# Shaping a nanobody against ribosomal protein L7ae

An arginine projects from a helix near the start of the 50S ribosomal protein L7ae from Bacillaceae, placing a positive charge beside a patch of leucines and a phenylalanine. This surface is the target, and the binder is a nanobody. All structures and binding effects described here are predictions, and none has been measured.

Target sequence: MTQKQLNLLGLMQRAGRLTTGEELVVKSVQSGKAAAVVLAEDAGDAVKKKVTDKCRYYNVPVVQAGSREDLGAAVGKEMRVTLAILDEGFAKAFLKLSEGQESS

Starting nanobody: QVQLQESGGGSVQAGGSLRLSCVASGSNFENLDFDWYRQAPGKQRELVAGIIDEDITAYGDFVKGRFTISRDNAKNTVYLQMDSLKPEDTAVYYCAANDPSSPPDGPDYWGHGTQVTVSS

Modelled complex:
């Protein structure tokens, strides 16, 4: 995960527009509150599949980015396996960074 | 230590434009990220826009392309260009700064706020 992506997640956290925790993220996807979901690249395969399948079913974009430590640090917490972005403007900005994150 | 001073607020008719400025004093301007927030009477403070570096911006849903955040590192200044203003944009607008090395549990520095009033 790039520093720009981490800083943008921090902005979302400051704005109160992130939720974290697998159960809460899935609920936000099911209720239509999630505009996008971020999965840690080192999350377990079962969690990745569960979250990805829910996002696919509800047509919510999902991006794998960063480690559990990266996502945790972005929200000022311990390790986090997934985050939900609760705002379409922020989601668009994050997805744009993820589409252009190839730096090499 | 960073101090933030907003300016450029005032009264304008609906459909008009205002440009807010936020001058940061202290060291390390280029390493900080900046936000604009607003708070209308009886409402919670809400994010209007954020800028990371010179090229990463994000906006609240209510902005709908009407506002543009920018920064000028040479002048230690952050701007909010507000176009197509509506009466519901009436609020006190706050500049805020964030140190990326600090926990992201809220902005690290706040300005005093500047009043924006949009008349119908």

The arginine is the target's Arg14. Residues are numbered sequentially along each chain, without an antibody numbering scheme. Every design mutates the binder and is compared with the best design so far.

## Around the target's Arg14

Asp35Glu/Asp53Glu lengthens two acids: Asp35 in CDR1, which forms a salt bridge with target Arg14, and Asp53 in CDR2, which lies against target Lys4. Predicted affinity roughly matches the starting design, which is kept. Glu35 gives up its bridge and rests on target Leu11, while Glu53 gains a bridge to Lys4 and binder Tyr37 hydrogen-bonds to Arg14. These changes may offset one another.

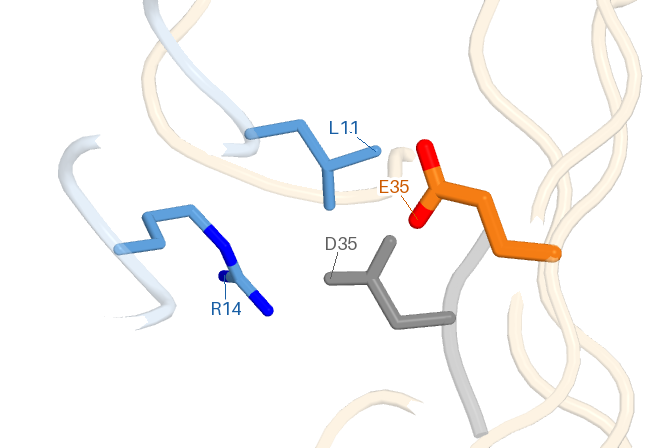
Asp35Glu near target Leu11 and Arg14, with the old side chain gray, the new one orange and target residues blue. Here and below, any dashes link polar atoms that lie close in one sampled model; some don't hold up in repeat predictions, and the text doesn't count them.

Asn98Ile/Asp105Gln alters CDR3, where Asn98 packs against and hydrogen-bonds to target Arg14, and Asp105 has no steady contact. The pair brings a predicted gain in affinity and is carried forward. Ile98 keeps only the packing, and Gln105 stays free. Arginine's hydrocarbon stem may suit a nonpolar neighbor, though removing the charge at 105 could also contribute.

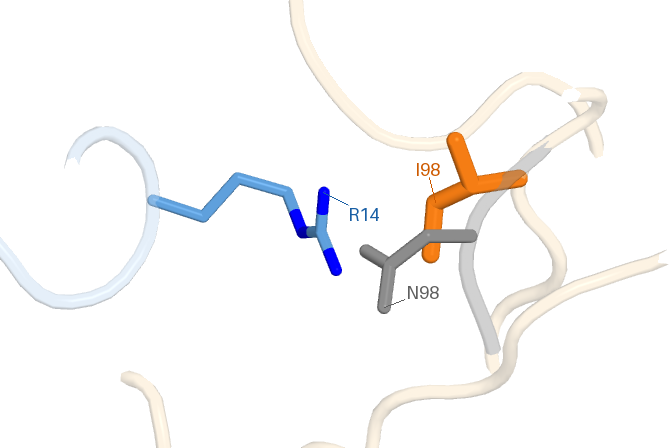
Asn98Ile beside target Arg14.

Asp35Lys/Ile98Trp replaces both the salt-bridge partner of target Arg14 and its packing partner. This combination is predicted to weaken the interaction greatly. No reliable pose emerges, but a positive lysine facing arginine and a bulky tryptophan are both plausible causes.

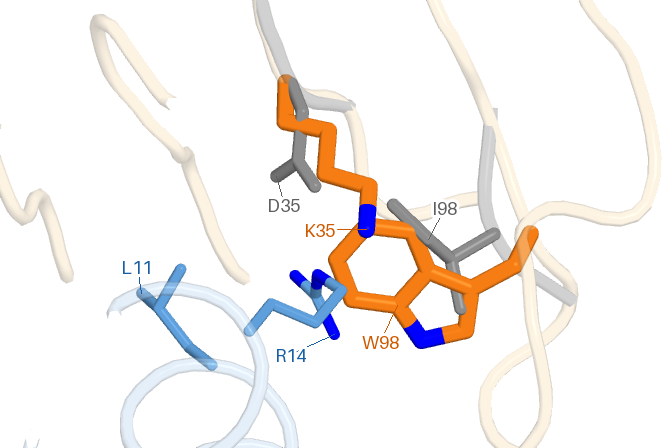
Asp35Lys/Ile98Trp laid onto the earlier pose, with target Leu11 and Arg14.

## CDR2 and CDR3 along the target helix

Gly50Asp/Ile52Thr makes CDR2 more polar where Gly50 grazes target Leu11 and Ile52 covers target Asn7, Leu8 and Leu11. Against the best design so far, predicted binding is far worse. The model finds no convincing placement; burying an acid beside leucines would probably be costly.

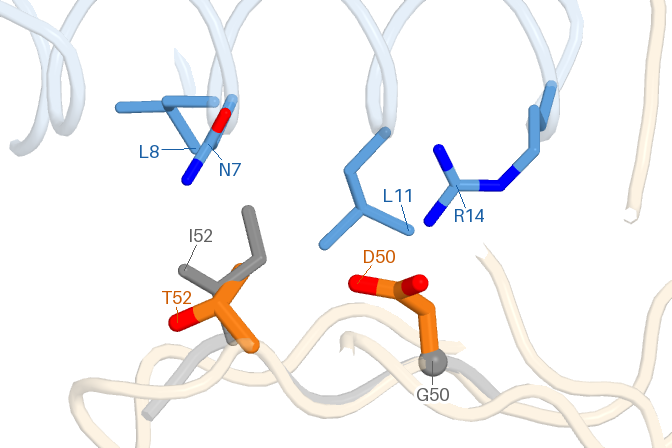
Gly50Asp/Ile52Thr laid onto the earlier pose, with target Asn7, Leu8, Leu11 and Arg14.

Gly50Lys/Pro104Ala changes the same glycine and a CDR3 proline resting on target Ala73 and Ala74. Here predicted binding is sharply diminished, again without a dependable pose. With acid and base both faring badly, position 50 may lack room, although neither was tried alone.

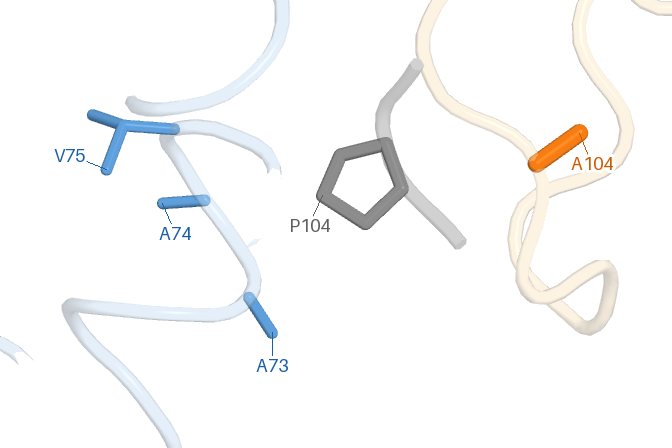
Pro104Ala laid onto the earlier pose, with target Ala73, Ala74 and Val75.

Pro100Ser/Ser102Gly/Pro103Lys remodels CDR3, where Pro100 brushes target Gln3 and Asn7 and the other two make no lasting contact. The outcome is a predicted gain in binding, and all three are adopted. Ser100 and Gly102 form backbone hydrogen bonds to Asn7 and Gln3 respectively, Lys103 meets target Ala73, and binder Pro104 reaches target Leu6. Losing two prolines and gaining a glycine may let the loop settle against the helix.

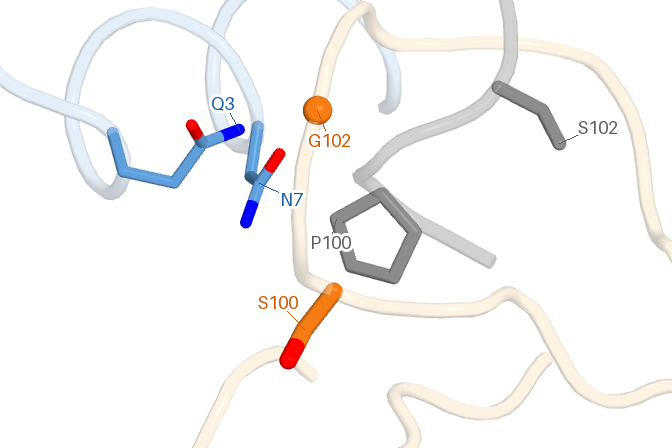
Pro100Ser/Ser102Gly with target Gln3 and Asn7.

Ile52Val/Ile56Tyr/Ser101Arg changes Ile52 on target Asn7, Leu8 and Leu11, Ile56 on target Lys4, and Ser101 at the edge of target Gln3. Predicted affinity increases, making this the best design so far. Val52 releases Leu8, which Tyr56 now covers along with Lys4 and target Ala93, while Arg101 remains peripheral. Binder Tyr59 also gains a backbone hydrogen bond to target Arg17. The ring plausibly bridges two helices, but its contribution is not isolated.

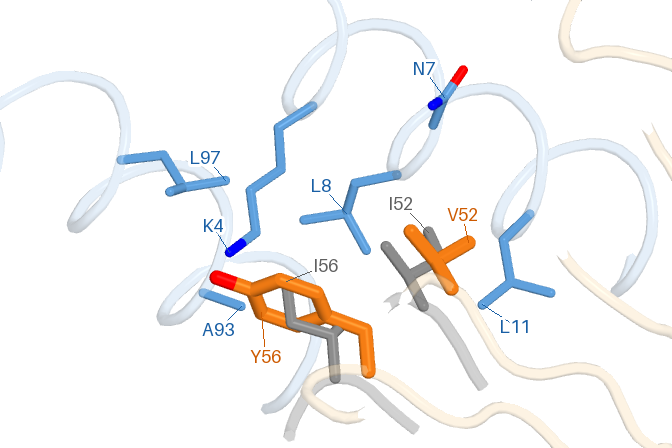
Ile52Val/Ile56Tyr with target Lys4, Asn7, Leu8, Leu11, Ala93 and Leu97.

## The leucine patch and its borders

Ala58Ser/Tyr59Gly/Ile98Val involves Ala58 on target Leu11 and Phe90, Tyr59 at target Arg17, and Ile98 on target Arg14. The prediction shows little change in affinity, so the best design so far stays. Ser58 retains Phe90 and Val98 retains Arg14, while Gly59 loses the hydrogen bond, suggesting that this bond is dispensable.

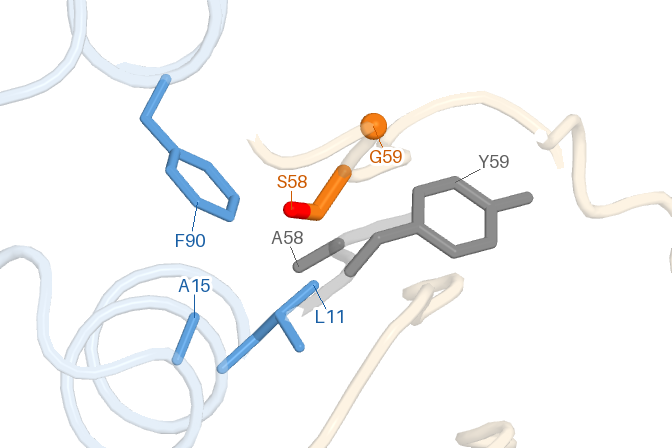
Ala58Ser/Tyr59Gly with target Leu11, Ala15 and Phe90.

Tyr56Asn/Gly106Asp replaces the ring spanning target Lys4, Leu8 and Ala93, plus a CDR3 glycine skimming target Arg14. Together they are expected to weaken the interaction. Asn56 only brushes the patch, Asp106 forms no salt bridge, and binder residues 100 and 102 each lose a backbone hydrogen bond. Reduced coverage at 56 is one likely cause.

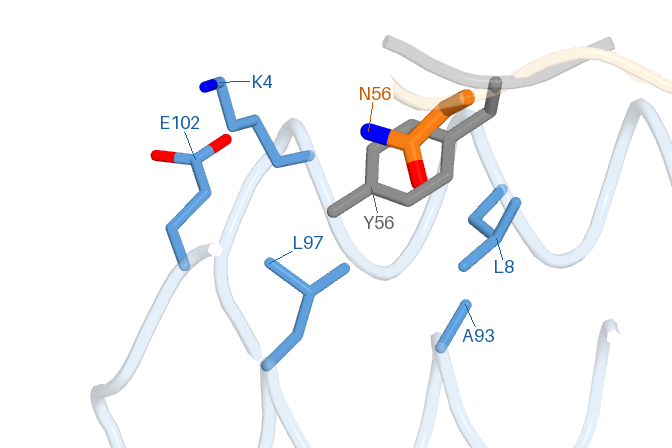
Tyr56Asn with target Lys4, Leu8, Ala93, Leu97 and Glu102.

Val52Arg/Asp55Lys/Gln105Ser changes Val52 on target Asn7 and Leu11, Asp55 with no steady partner, and Gln105, which grazes target Ala73 and Gly76. Predicted binding is worse than for the best design so far. Arg52 keeps the packing but approaches target Arg14, which binder Ile98 no longer packs against. Lys55 and Ser105 touch little or nothing. Repulsion between the arginines is a reasonable explanation.

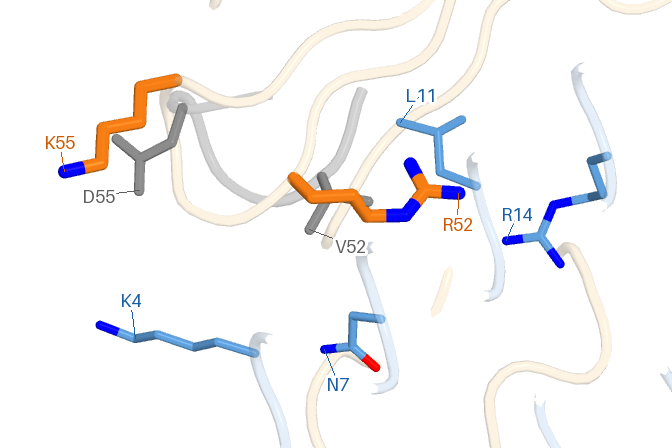
Val52Arg/Asp55Lys with target Lys4, Asn7, Leu11 and Arg14.

Thr57Ser/Pro107Asn changes two fringe residues, Thr57 near target Leu11 and Phe90, and Pro107 near target Arg14. Here computed binding is diminished. Both replacements remain marginal, and binder Gln105 even gains hydrogen bonds to the backbone of target Gly10 and Ala74. The contacts do not explain the loss.

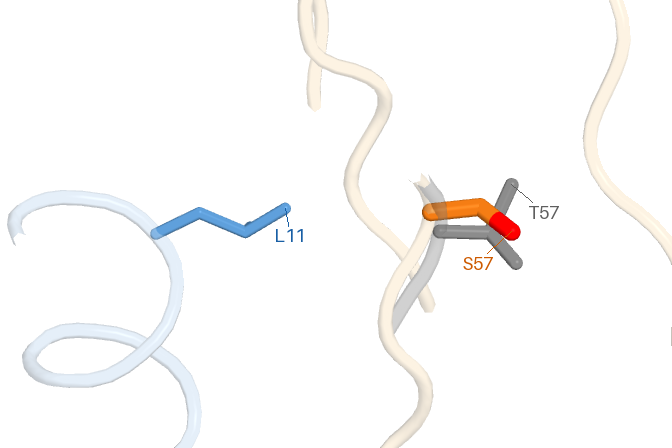
Thr57Ser near target Leu11.

## CDR1 and its neighbors near the target's Asn7

Asp33Leu/Gly50Tyr puts larger side chains where Asp33 in CDR1 skims target Asn7 and Gly50 skims target Leu11. The outcome is a large predicted loss of binding, with no credible pose. A ring at 50 may hold the two surfaces apart.

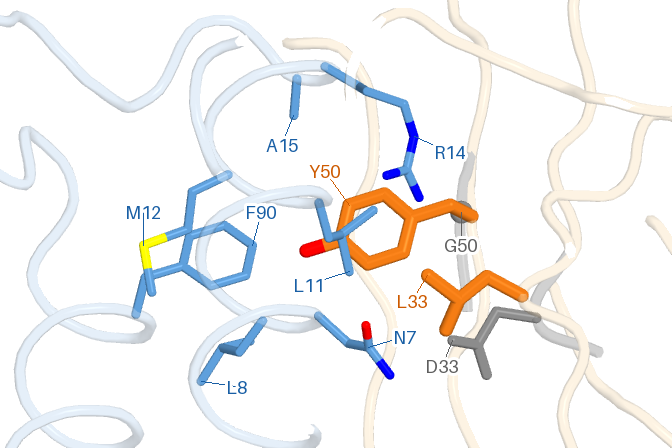
Asp33Leu/Gly50Tyr laid onto the earlier pose, with target Asn7, Leu8, Leu11, Arg14 and Phe90.

Asp33Met/Arg101Leu removes two charges that lightly touch target Asn7 and Gln3 respectively. Predicted affinity decreases. Met33 now packs against Asn7 and Leu101 stays marginal, so the contacts offer no clear cause. This polar edge may simply prefer polar partners.

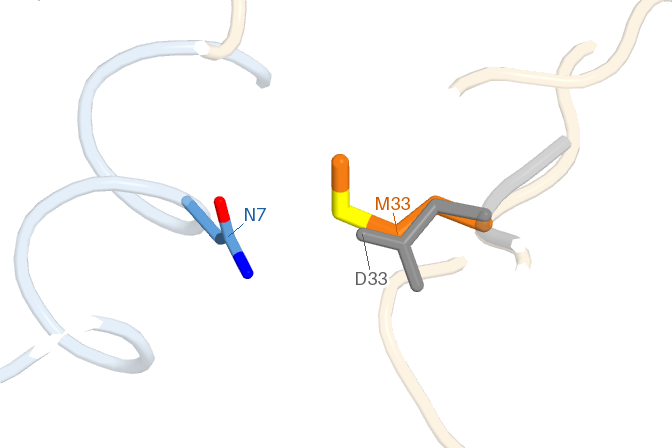
Asp33Met beside target Asn7.

Asp33Gly/Ser100Phe/Gly106Leu changes Asp33 near target Asn7, Gly106 near target Arg14, and Ser100, which makes backbone hydrogen bonds to target Gln3 and Asn7. The model gives a loss in affinity. Gly33 and Leu106 touch little or nothing. Phe100 packs on Gln3 and Asn7, but its hydrogen bond to Asn7 disappears, as does binder Gly102's to Gln3. The added packing may not repay those bonds.

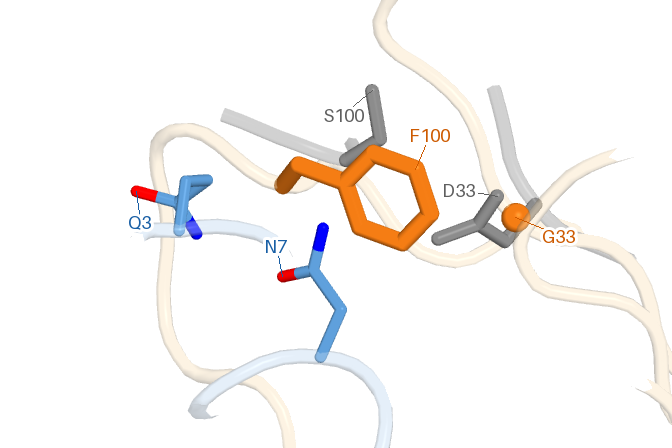
Asp33Gly/Ser100Phe with target Gln3 and Asn7.

Asp33Ser/Gly50Val/Gly102Ala alters the light contacts with target Asn7 and Leu11, and the glycine hydrogen-bonded to target Gln3. The set is predicted to weaken the interaction severely and yields no trustworthy pose. Even valine may crowd position 50, though the accompanying mutations could share the blame.

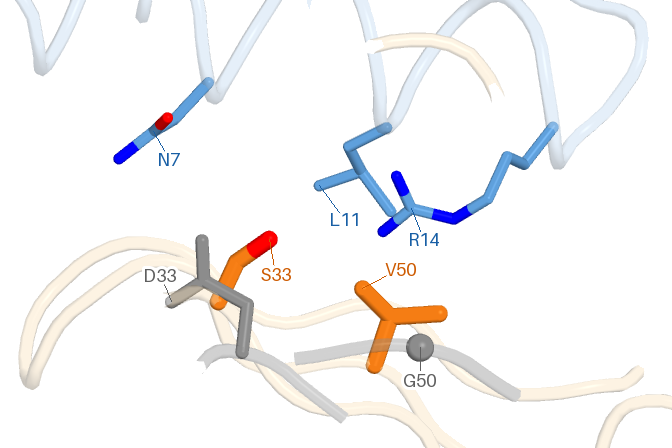
Asp33Ser/Gly50Val laid onto the earlier pose, with target Asn7, Leu11 and Arg14.

## The salt bridge and the surrounding loops

Asp35Thr/Tyr56Ser/Pro104Val replaces the acid paired with target Arg14, the ring over target Lys4, Leu8 and Ala93, and the proline on target Leu6 and Gly10. Relative to the best design so far, predicted binding is far worse. The nanobody shifts, Thr35 and Ser56 only brush the target, and Val104 loses steady contact. Removing three supports at once probably explains the size of the drop.

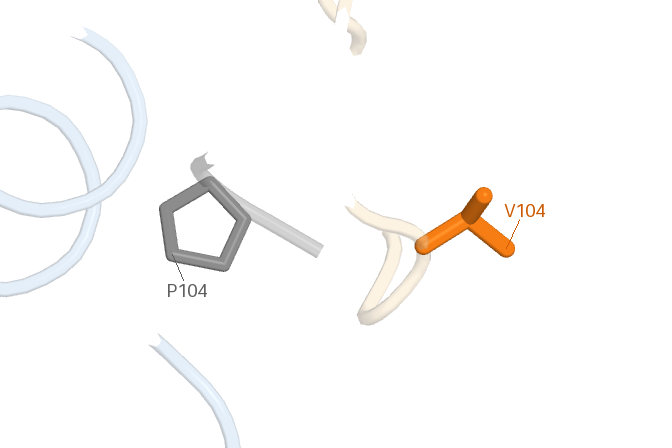
Pro104Val, with the old binder laid onto the new pose and no target residue close enough to draw.

Asp35Pro/Tyr59Phe/Gly102Asn changes the salt bridge to target Arg14 and the residues making backbone hydrogen bonds to target Arg17 and Gln3. Here predicted binding is greatly diminished. The pose moves, all three interactions vanish, and Pro35 lands on target Leu11. Besides lacking a charge, proline may distort the binder's backbone.

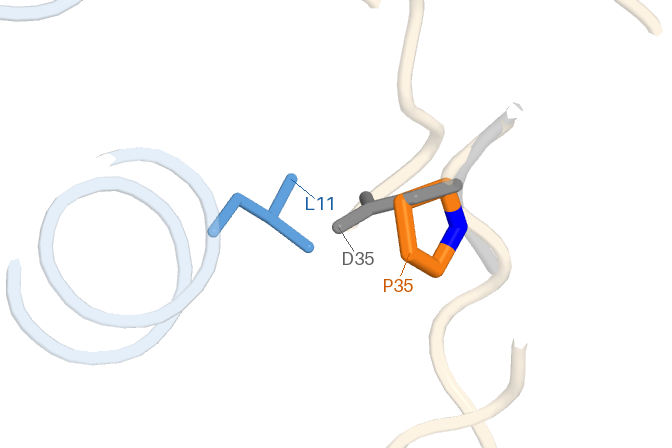
Asp35Pro near target Leu11, with the old binder laid onto the new pose.

## What the target wants from a binder

The best design overall carries Ile52Val/Ile56Tyr/Asn98Ile/Pro100Ser/Ser101Arg/Ser102Gly/Pro103Lys/Asp105Gln. It is predicted to bind far better than the start, with moderate confidence in the modelled interface.

Final nanobody: QVQLQESGGGSVQAGGSLRLSCVASGSNFENLDFDWYRQAPGKQRELVAGIVDEDYTAYGDFVKGRFTISRDNAKNTVYLQMDSLKPEDTAVYYCAAIDSRGKPQGPDYWGHGTQVTVSS

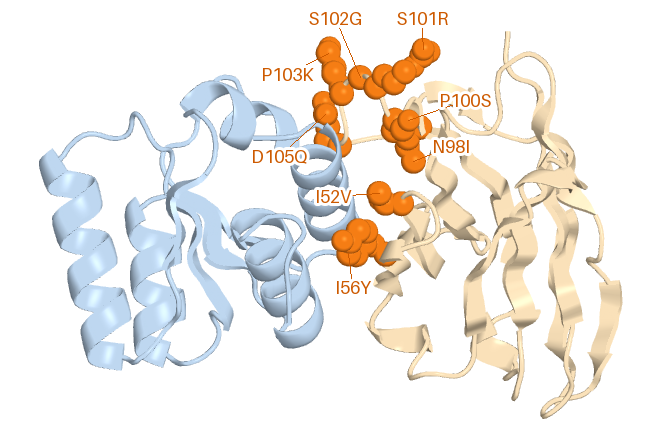
The final complex, with the target pale blue, the binder pale orange and side chains that differ from the start as orange spheres.

Because mutations came in groups, each positional preference is an inference. At target Arg14, the predictions favor an acid at binder position 35, where aspartate makes the salt bridge, and a branched nonpolar residue at 98. Over target Leu8, Leu11, Phe90 and Ala93, they favor compact Val52 and Ala58 alongside the broad ring of Tyr56, with Gly50 left bare. Binder Asp53 and Asp61 pair with target Lys4 and Arg17 at the edges.

In CDR3, the predictions favor small, flexible Ser100 and Gly102 for backbone hydrogen bonds to target Gln3 and Asn7, with Pro104 resting on target Leu6 and Gly10. They argue against any of the side chains tried at 50, positive charge at 35 or 52, small polar residues at 56, and replacing Asp33, despite its slight contact.